How do you grip a protein surface that is part grease and part charge? The site here, on the ribosomal processing cysteine protease Prp from Tissierella, sets hydrophobic helical side chains beside acids, amides and an arginine. A binder has to cover the former without stranding the latter.

Target sequence (possibly one domain of the protein): MIKIKLFSDSLGNIKSYDIKGHANFAPFGEDIVCAAISVLSQTTLMGLVEVLQLQRNEIFYKIDEDTGYLNVELKNVKNERVLEKTQILLQTFKLGIESIRENYPGNVKIEYRRCDR

Starting nanobody: QVQLQESGGGLVQAGGSLRLSCAASGRSFKIVYMGWFRQAPGKEREFVATVHWKGDSAVYADFVKGRFTLSRDNAKNMVYLQMNSLKPEDTAVYYCGADVILLDTYPYGIRTYWGQGTQVTVSS

The two are predicted to dock like this:
């Protein structure tokens, strides 16, 4: 069971996601759901830092490969145009994990949380 | 994989200056962020300054208050921390840190590497 949390503000902006899955990673092709979520979540983070070039104080992330944990949080993104671009990436990520859950409902749980940040 | 080598630490009187250097080396990596953290005895490691490898400006901790300047040399995979107007409370081990993407490792993603640290001691 892979557990994904999405945190959104009152305006519907996704501000954070975290993923808990396997403590041990299966080889690619033996756990396609784990591989799909890993690629999607890591690519979203790379889009935020490489494509949008968020400053290091505009983003927090923590990766624990031993436990299969990933947390990504937007921090005080002040530029409205940059914030809009982050939502293109984060809403696309949401669509991707929801599509995976639709096809593998026993393997993926998505929790939708509210935050005030 | 990726190794960070700091230099330039030492002993200096209050009001003095030091310049720290850090070089990143290794195979098949791309730097995303690179910068400096510090740790005083009995305290947790704290952020000092970082720069995005493609960005125009560095981000600094509030306590820097314009006394430190972070610069980079992309061609050499290096960052420099010019520390001016040093105070005794700046005494700490200064660690170079880099967030990188490993290009030949599966699963790919961002990894954080740390140097061994360089001692900065500011005497009154």
């Amino acid at each position: 069971m892979i557990k994904i949390k999405l945190f959104s503000d009152s305006l519907g902006n996704i501000k954070s996601y975290d993923i808990k899955g396997h403590a041990n990673f299966a080889p690619f092709g033996e756990d396609i759901v784990c591989a799909a979520i890993s690629v999607l979540s890591q690519t979203t983070l790379m889009g935020l830092v490489e494509v949008l070039q968020l400053q290091r104080n505009e983003i927090f992330y923590k990766i624990d490969e031993d436990t299969g944990y990933l947390n990504v949080e937007l921090k005080n993104v002040k530029n409205e145009r940059v914030l809009e671009k982050t939502q293109i990436l984060l809403q696309t990520f949401k669509l991707g994990i929801e599509s995976i859950r639709e096809n593998y409902p026993g393997n993926v749980k998505i929790e939708y949380r509210r935050c005030d940040r | 994989q990726v190794q960070l080598q700091e230099s330039g630490g030492g002993l200096v009187q209050a009001g003095g200056s030091l310049r720290l250097s850090c070089a990143a080396s290794g195979r098949s990596f791309k730097i995303v962020y690179m910068g400096w953290f510090r740790q005083a005895p009995g305290k947790e490691r704290e952020f000092v300054a970082t720069v995005h490898w493609k960005g125009d400006s560095a981000v600094y901790a509030d306590f820097v208050k314009g006394r430190f300047t972070l610069s980079r040399d992309n061609a050499k995979n290096m960052v420099y921390l010019q520390m001016n107007s040093l105070k005794p409370e700046d005494t700490a081990v200064y660690y170079c840190g880099a967030d990188v993407i490993l290009l030949d490792t599966y699963p790919y993603g961002i990894r954080t590497y740390w140097g061994q640290g360089t001692q900065v001691t500011v005497s009154s």

Nothing here is tested at the bench: structures and binding outcomes all come from computation. Residues are numbered sequentially along each chain, not by an antibody scheme. Each variant edits the best nanobody so far, the incumbent, and is compared with it.

## Variant 1: CDR1 and CDR3

Lys30Arg + Gly109Ser gives a predicted gain and becomes the incumbent. Lys30 only grazes the target's Glu50, whereas arginine forms a salt bridge with it, replacing one from the binder's Lys54. Ser109 brushes the target's Gln42, Ile63 and Glu65. The new bridge may help, but the edits share the credit.

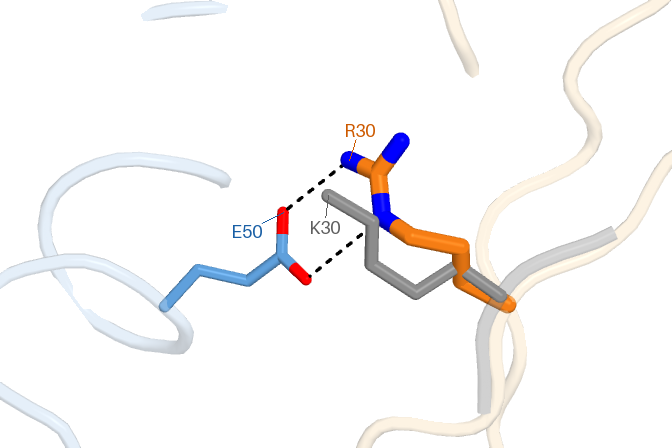
Lys30Arg beside Glu50, with the old side chain gray, the new one orange and target residues blue. Throughout, dashed lines are the polar contacts of just the one model drawn; a bond that most other predictions lack is treated as absent in the text.

## Variant 2: along CDR2

Thr50Val + Gly55Lys is favored by the calculation, and both edits are kept. Valine rests against the target's Arg56 as threonine does. Where glycine has no lasting contact, Lys55 lies against the target's Gln53 and Gln55 and hydrogen-bonds to the Gln53 backbone, plausibly the larger contribution. The binder's Ser57 also gains a hydrogen bond to Gln55.

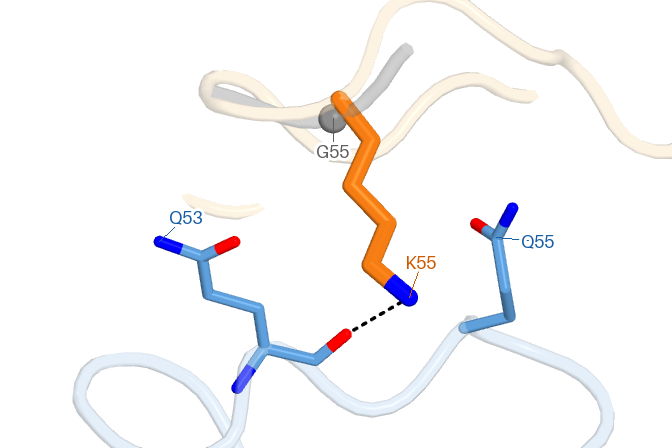
Gly55Lys with the target's Gln53 and Gln55.

## Variant 3: moving a tyrosine

With Val50Tyr + Tyr106Glu, predicted binding is weaker. Tyr50 still meets the target's Arg56, but Glu106 abandons Val39, a hydrophobic target residue ill suited to a carboxylate. The binder's Ser57 and Val59 also lose contacts, so crowding in CDR2 may contribute.

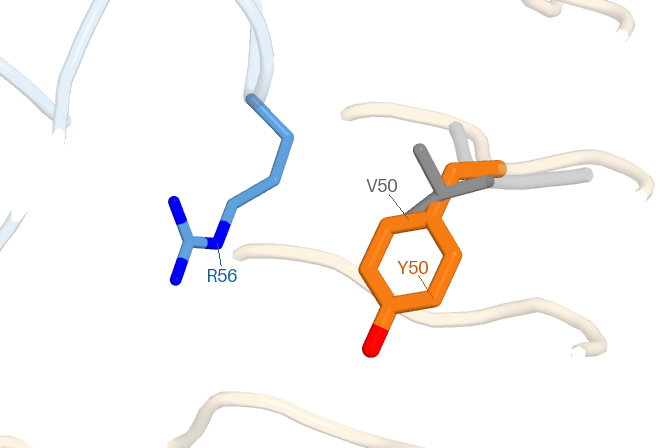
Val50Tyr next to the target's Arg56.

## Variant 4: hydrophobes in CDR3

Asp99Met + Ser109Ile brings a large predicted loss, and no reliable pose emerges. In the incumbent, Asp99 forms a salt bridge with the target's Arg56 and a hydrogen bond with its Tyr61. Methionine cannot replace that chemistry, though isoleucine at the lightly touching position 109 could also hurt.

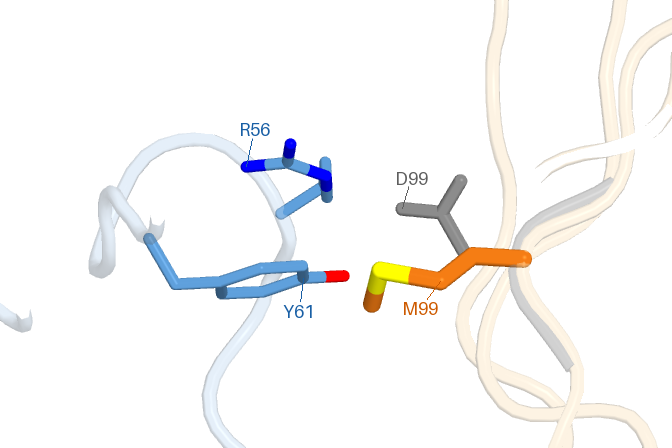
Asp99Met laid onto the earlier design's pose, with the target's Arg56 and Tyr61.

## Variant 5: positions 106 and 111

Tyr106Thr + Arg111Met comes out far behind in the prediction, with its placement uncertain. The edits remove the ring that meets the target's Val39 and the charge that pairs with its Glu65. Methionine has much of arginine's reach but cannot form a salt bridge.

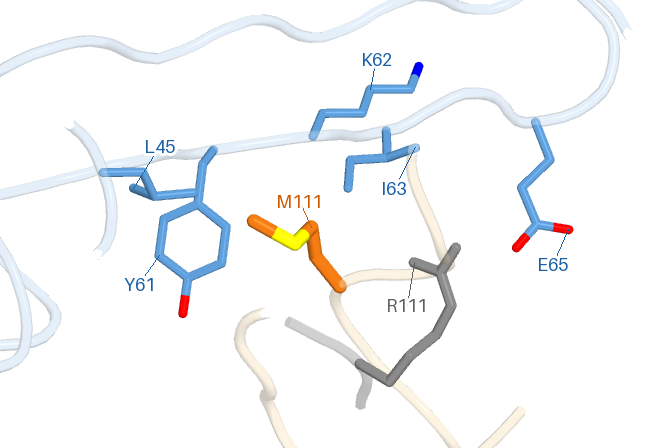
Arg111Met amid the target's Leu45, Tyr61, Lys62, Ile63 and Glu65.

## Variant 6: glutamine and leucine

Tyr106Gln + Arg111Leu is predicted to bind much worse, again without a dependable pose. The same contacts with the target's Val39 and Glu65 are at stake. Since Tyr106Glu keeps a pose, the missing arginine is the likelier culprit.

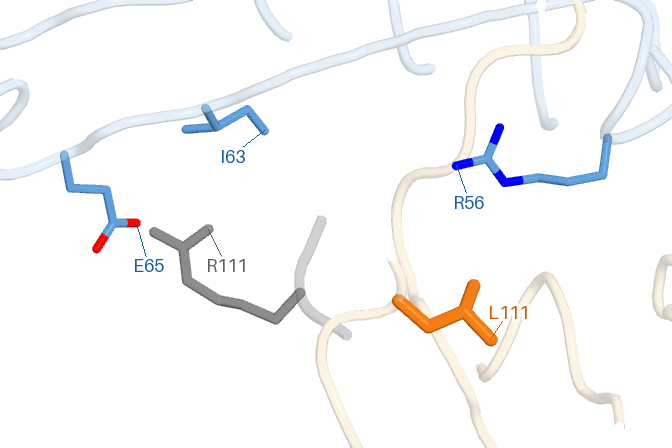
Arg111Leu overlaid on the earlier design's pose, near the target's Arg56, Ile63 and Glu65.

## Variant 7: an acid in CDR2

Val59Glu + Ile101Val leaves predicted binding about level, so the incumbent stays. Glu59 adds hydrogen bonds to the target's backbone at Arg56 and Asn57. The shorter Val101 keeps the target's Met46 but loses Glu50. The effects may cancel, or both may be small.

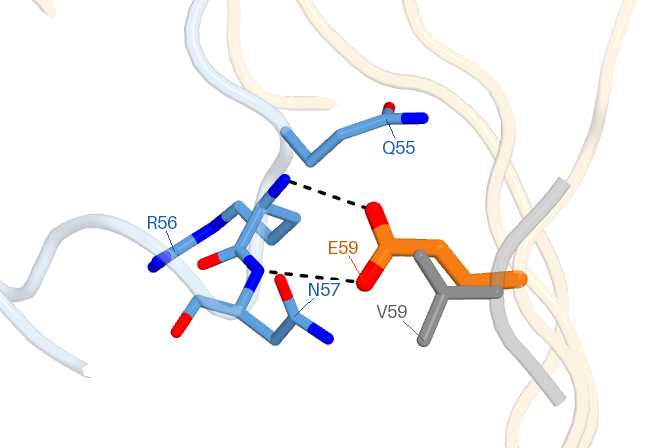
Val59Glu with the target's Gln55, Arg56 and Asn57.

## Variant 8: aromatics side by side

The calculation disfavors Ile110Trp + Arg111Tyr. Tryptophan extends isoleucine's contact with the target's Leu45 and Tyr61 to Met46, Val49 and Ile63. Tyr111 hydrogen-bonds to the target's Glu65 but gives up the salt bridge. Perhaps wider coverage cannot repay the lost charge, or the rings are too bulky.

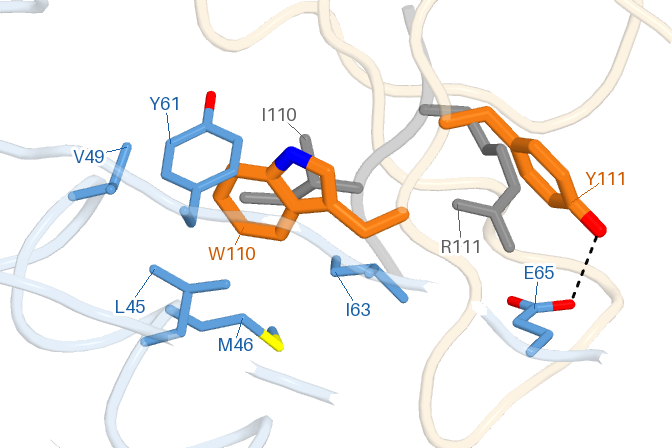
Ile110Trp + Arg111Tyr against the target's Leu45, Met46, Val49, Tyr61, Ile63 and Glu65.

## Variant 9: three tyrosines

Tyr33Gly + Tyr106Phe + Tyr108Leu makes predicted binding far weaker. Tyr33 in CDR1 touches the target's Val49, Gln55, Arg56 and Tyr61 and hydrogen-bonds to the Leu54 backbone. Glycine keeps none of this, probably the main cost. Leu108 still meets the target's Met46, while Phe106 only skims Ala35 and Val39.

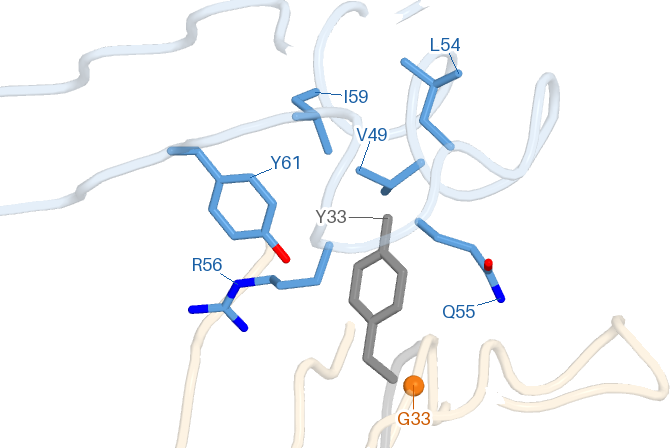
Tyr33Gly with the target's Val49, Leu54, Gln55, Arg56, Ile59 and Tyr61.

## Variant 10: neutralizing CDR3

For Asp99Asn + Ser109Gly + Arg111Leu, the predicted loss is large and the pose unresolved. Asparagine preserves aspartate's shape without its charge, and leucine is nonpolar. Neither can form the old salt bridges, to the target's Arg56 and Glu65 respectively, a likely explanation.

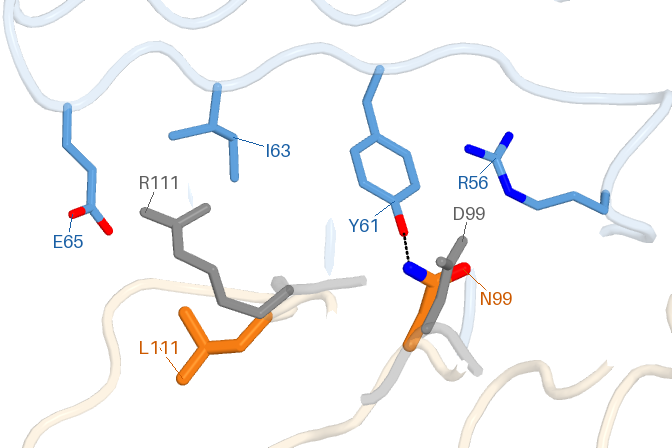
Asp99Asn and Arg111Leu with the target's Arg56, Tyr61, Ile63 and Glu65.

## Variant 11: CDR1 and the CDR2 lysines

Tyr33Thr + Lys54Leu + Lys55His is strongly disfavored by the calculation, which finds no trustworthy pose. Threonine is probably too short for tyrosine's hydrogen bond to the target's Leu54. Both lysines touching the target's Gln53 go too, so the blame cannot be divided.

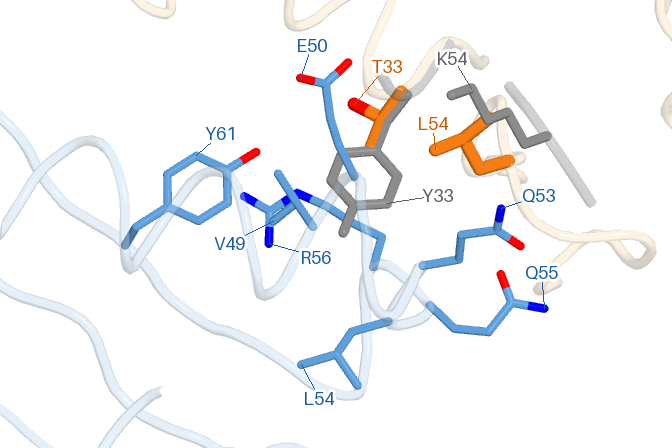
Tyr33Thr and Lys54Leu laid onto the earlier design's pose, by the target's Val49, Glu50, Gln53, Leu54, Gln55, Arg56 and Tyr61.

## Variant 12: reshaping CDR3

Ile101Val + Pro107Tyr + Ile110Leu roughly ties in the prediction and is not kept. Tyr107 adds the target's Gln42 to proline's Ser38 and Val39, and Leu110 picks up Ile63. Meanwhile, the binder's Val101 loses Glu50 and its Tyr106 leaves Val39. These positions seem to tolerate some reshaping.

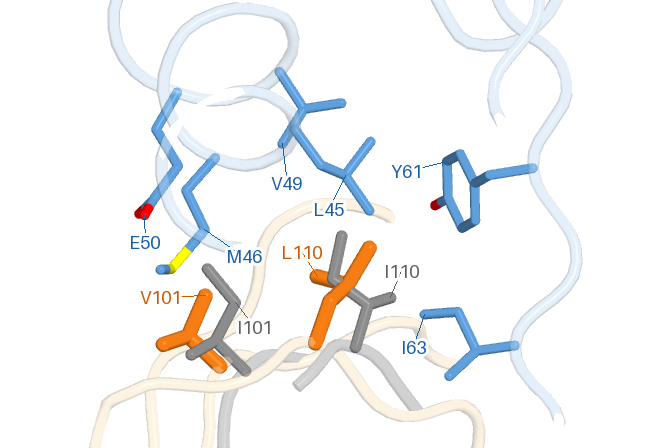
Ile110Leu and Ile101Val with the target's Leu45, Met46, Val49, Glu50, Tyr61 and Ile63.

## Variant 13: trading hydroxyls

Predicted binding is essentially unchanged by Val50Thr + Tyr106Phe, and the incumbent stands. Thr50 still meets the target's Arg56, and Phe106 its Val39. Neither hydroxyl appears important, which points to Lys55 as the source of variant 2's gain.

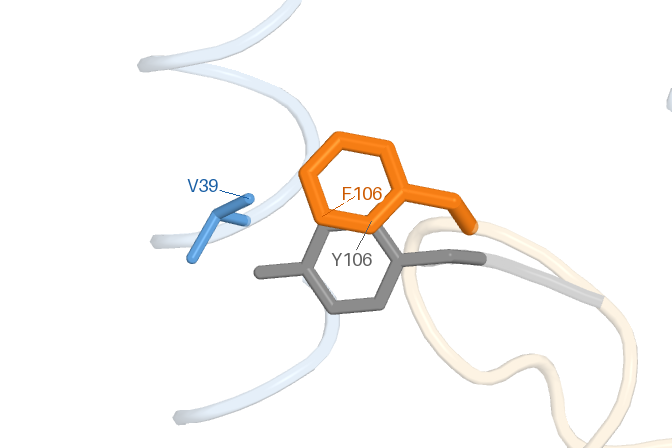
Tyr106Phe beside the target's Val39.

## Variant 14: leucine and proline

Val32Leu + Ser57Pro comes out behind in the prediction. Leu32 reaches the target's Glu50 as well as Val49. Proline retains a backbone hydrogen bond to the target's Gln55 but loses serine's side-chain one. The binder's Ile101, Pro107 and Ile110 also shed contacts, suggesting a shifted fit, although its Ser109 gains a hydrogen bond to Glu65.

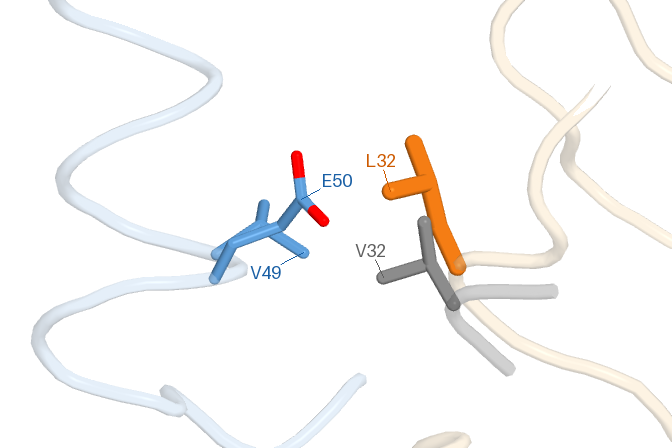
Val32Leu with the target's Val49 and Glu50.

## Variant 15: back to glycine

Lys55Gly + Ser109Gly is predicted to bind worse. Gly55 loses hold of the target's Gln53 and Gln55, and Gly109 merely grazes Gln42. This supports a role for the lysine, although serine's share is not separated.

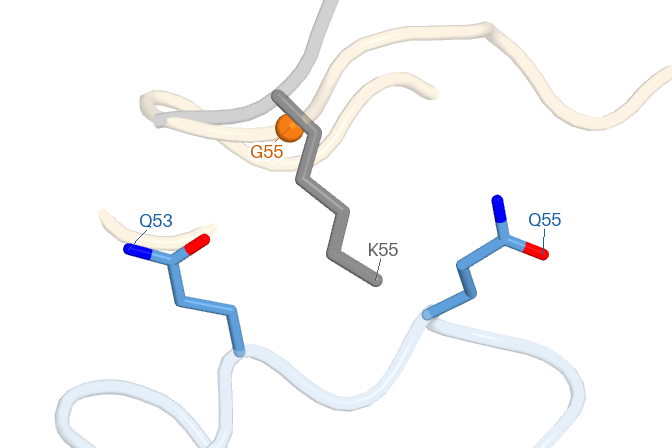
Lys55Gly near the target's Gln53 and Gln55.

## Variant 16: rearranging charges

Arg30Glu + Tyr33Asp + Asp99Gln produces a steep predicted loss and no credible pose. In the incumbent's arrangement, Glu30 would face the like-charged Glu50 of the target, Asp33 would bring charge near its Val49, and Gln99 would lack the charge to pair with its Arg56. Any of these could be costly.

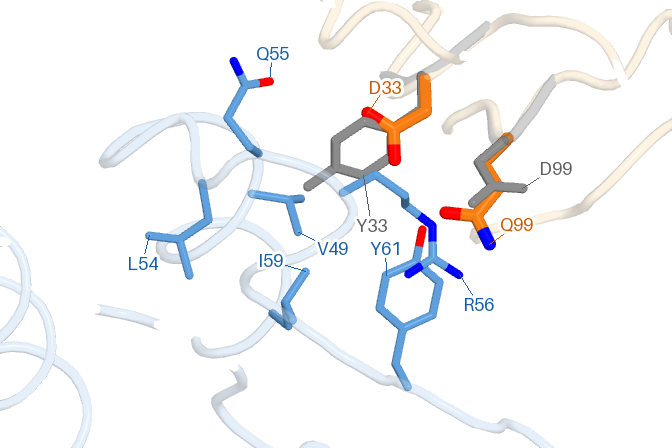
Tyr33Asp and Asp99Gln overlaid on the earlier design's pose, with the target's Val49, Leu54, Gln55, Arg56, Ile59 and Tyr61.

## Variant 17: nonpolar swaps in CDR3

With Pro107Phe + Ile110Met + Thr112Ile, predicted binding is stronger, and all three edits enter the incumbent. Met110 keeps the target's Leu45 and Tyr61, adds Met46 and Val49, and makes a backbone hydrogen bond to Gln42. Phe107 takes over proline's contacts with the target's Ser38 and Val39 as the binder's Tyr106 withdraws, and Ile112 just brushes the target's Tyr61. Flexible methionine may fit this hydrophobic patch well, but its effect is not isolated.

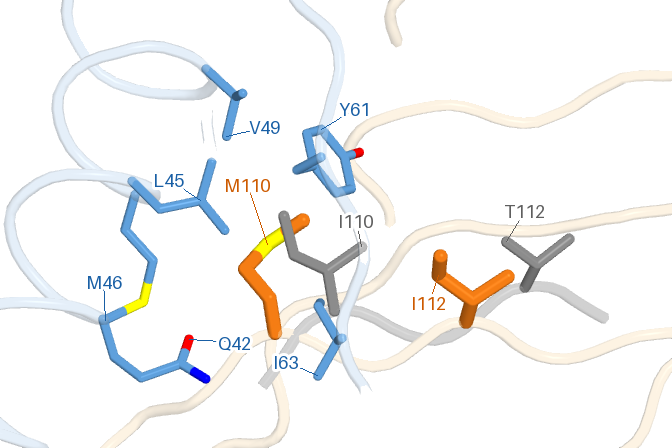
Ile110Met and Thr112Ile with the target's Gln42, Leu45, Met46, Val49, Tyr61 and Ile63.

## Variant 18: isoleucine and alanine

Tyr33Ile + Ser109Ala falls far behind in the prediction. Isoleucine still touches the target's Val49 and Arg56 but loses Tyr61 and the hydrogen bond to Leu54. Ala109 loosens contact with the target's Gln42, and the binder's Ser57 loses its hydrogen bonds to Gln55. Hydrophobicity alone seems insufficient at position 33.

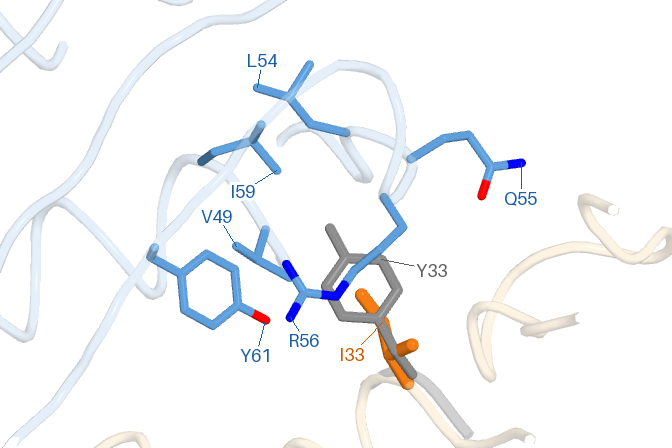
Tyr33Ile with the target's Val49, Leu54, Gln55, Arg56, Ile59 and Tyr61.

## What the target wants

The best design is variant 17, predicted to bind far better than the start, with a confidently modelled interface. It carries Lys30Arg + Thr50Val + Gly55Lys + Pro107Phe + Gly109Ser + Ile110Met + Thr112Ile.

Its sequence: QVQLQESGGGLVQAGGSLRLSCAASGRSFRIVYMGWFRQAPGKEREFVAVVHWKKDSAVYADFVKGRFTLSRDNAKNMVYLQMNSLKPEDTAVYYCGADVILLDTYFYSMRIYWGQGTQVTVSS

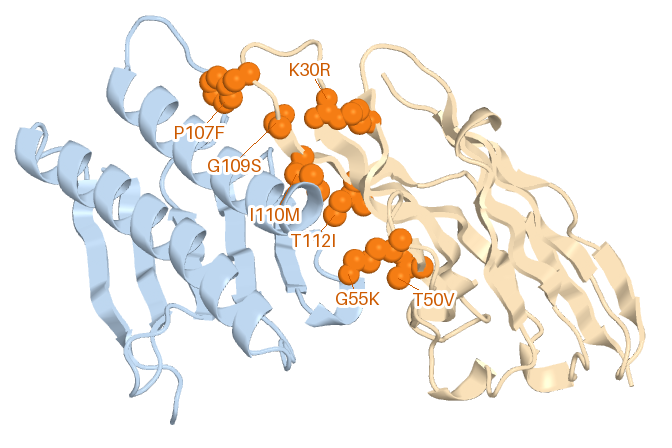
The final complex, with the target pale blue, the binder pale orange and side chains that differ from the start as orange spheres.

The predictions favor three anchors on the binder: Tyr33, spanning the target's Val49, Arg56 and Tyr61 while hydrogen-bonding to Leu54; Asp99, paired with Arg56; and Arg111, paired with Glu65. Every variant replacing one of them fares worse, though always alongside other edits.

Around these, the calculation prefers Arg30 facing the target's Glu50, Lys55 and Ser57 along its Gln53 to Gln55 loop, and nonpolar side chains at binder positions 107 and 110 over the helix from Val39 to Val49. Binder positions 50, 59, 101 and 106 appear to accept modest changes.

The predictions argue against neutralizing the CDR3 salt bridges, shrinking Tyr33, or adding bulk at the expense of a charged partner. On this surface, extra coverage is favored only in variants that keep the polar anchors.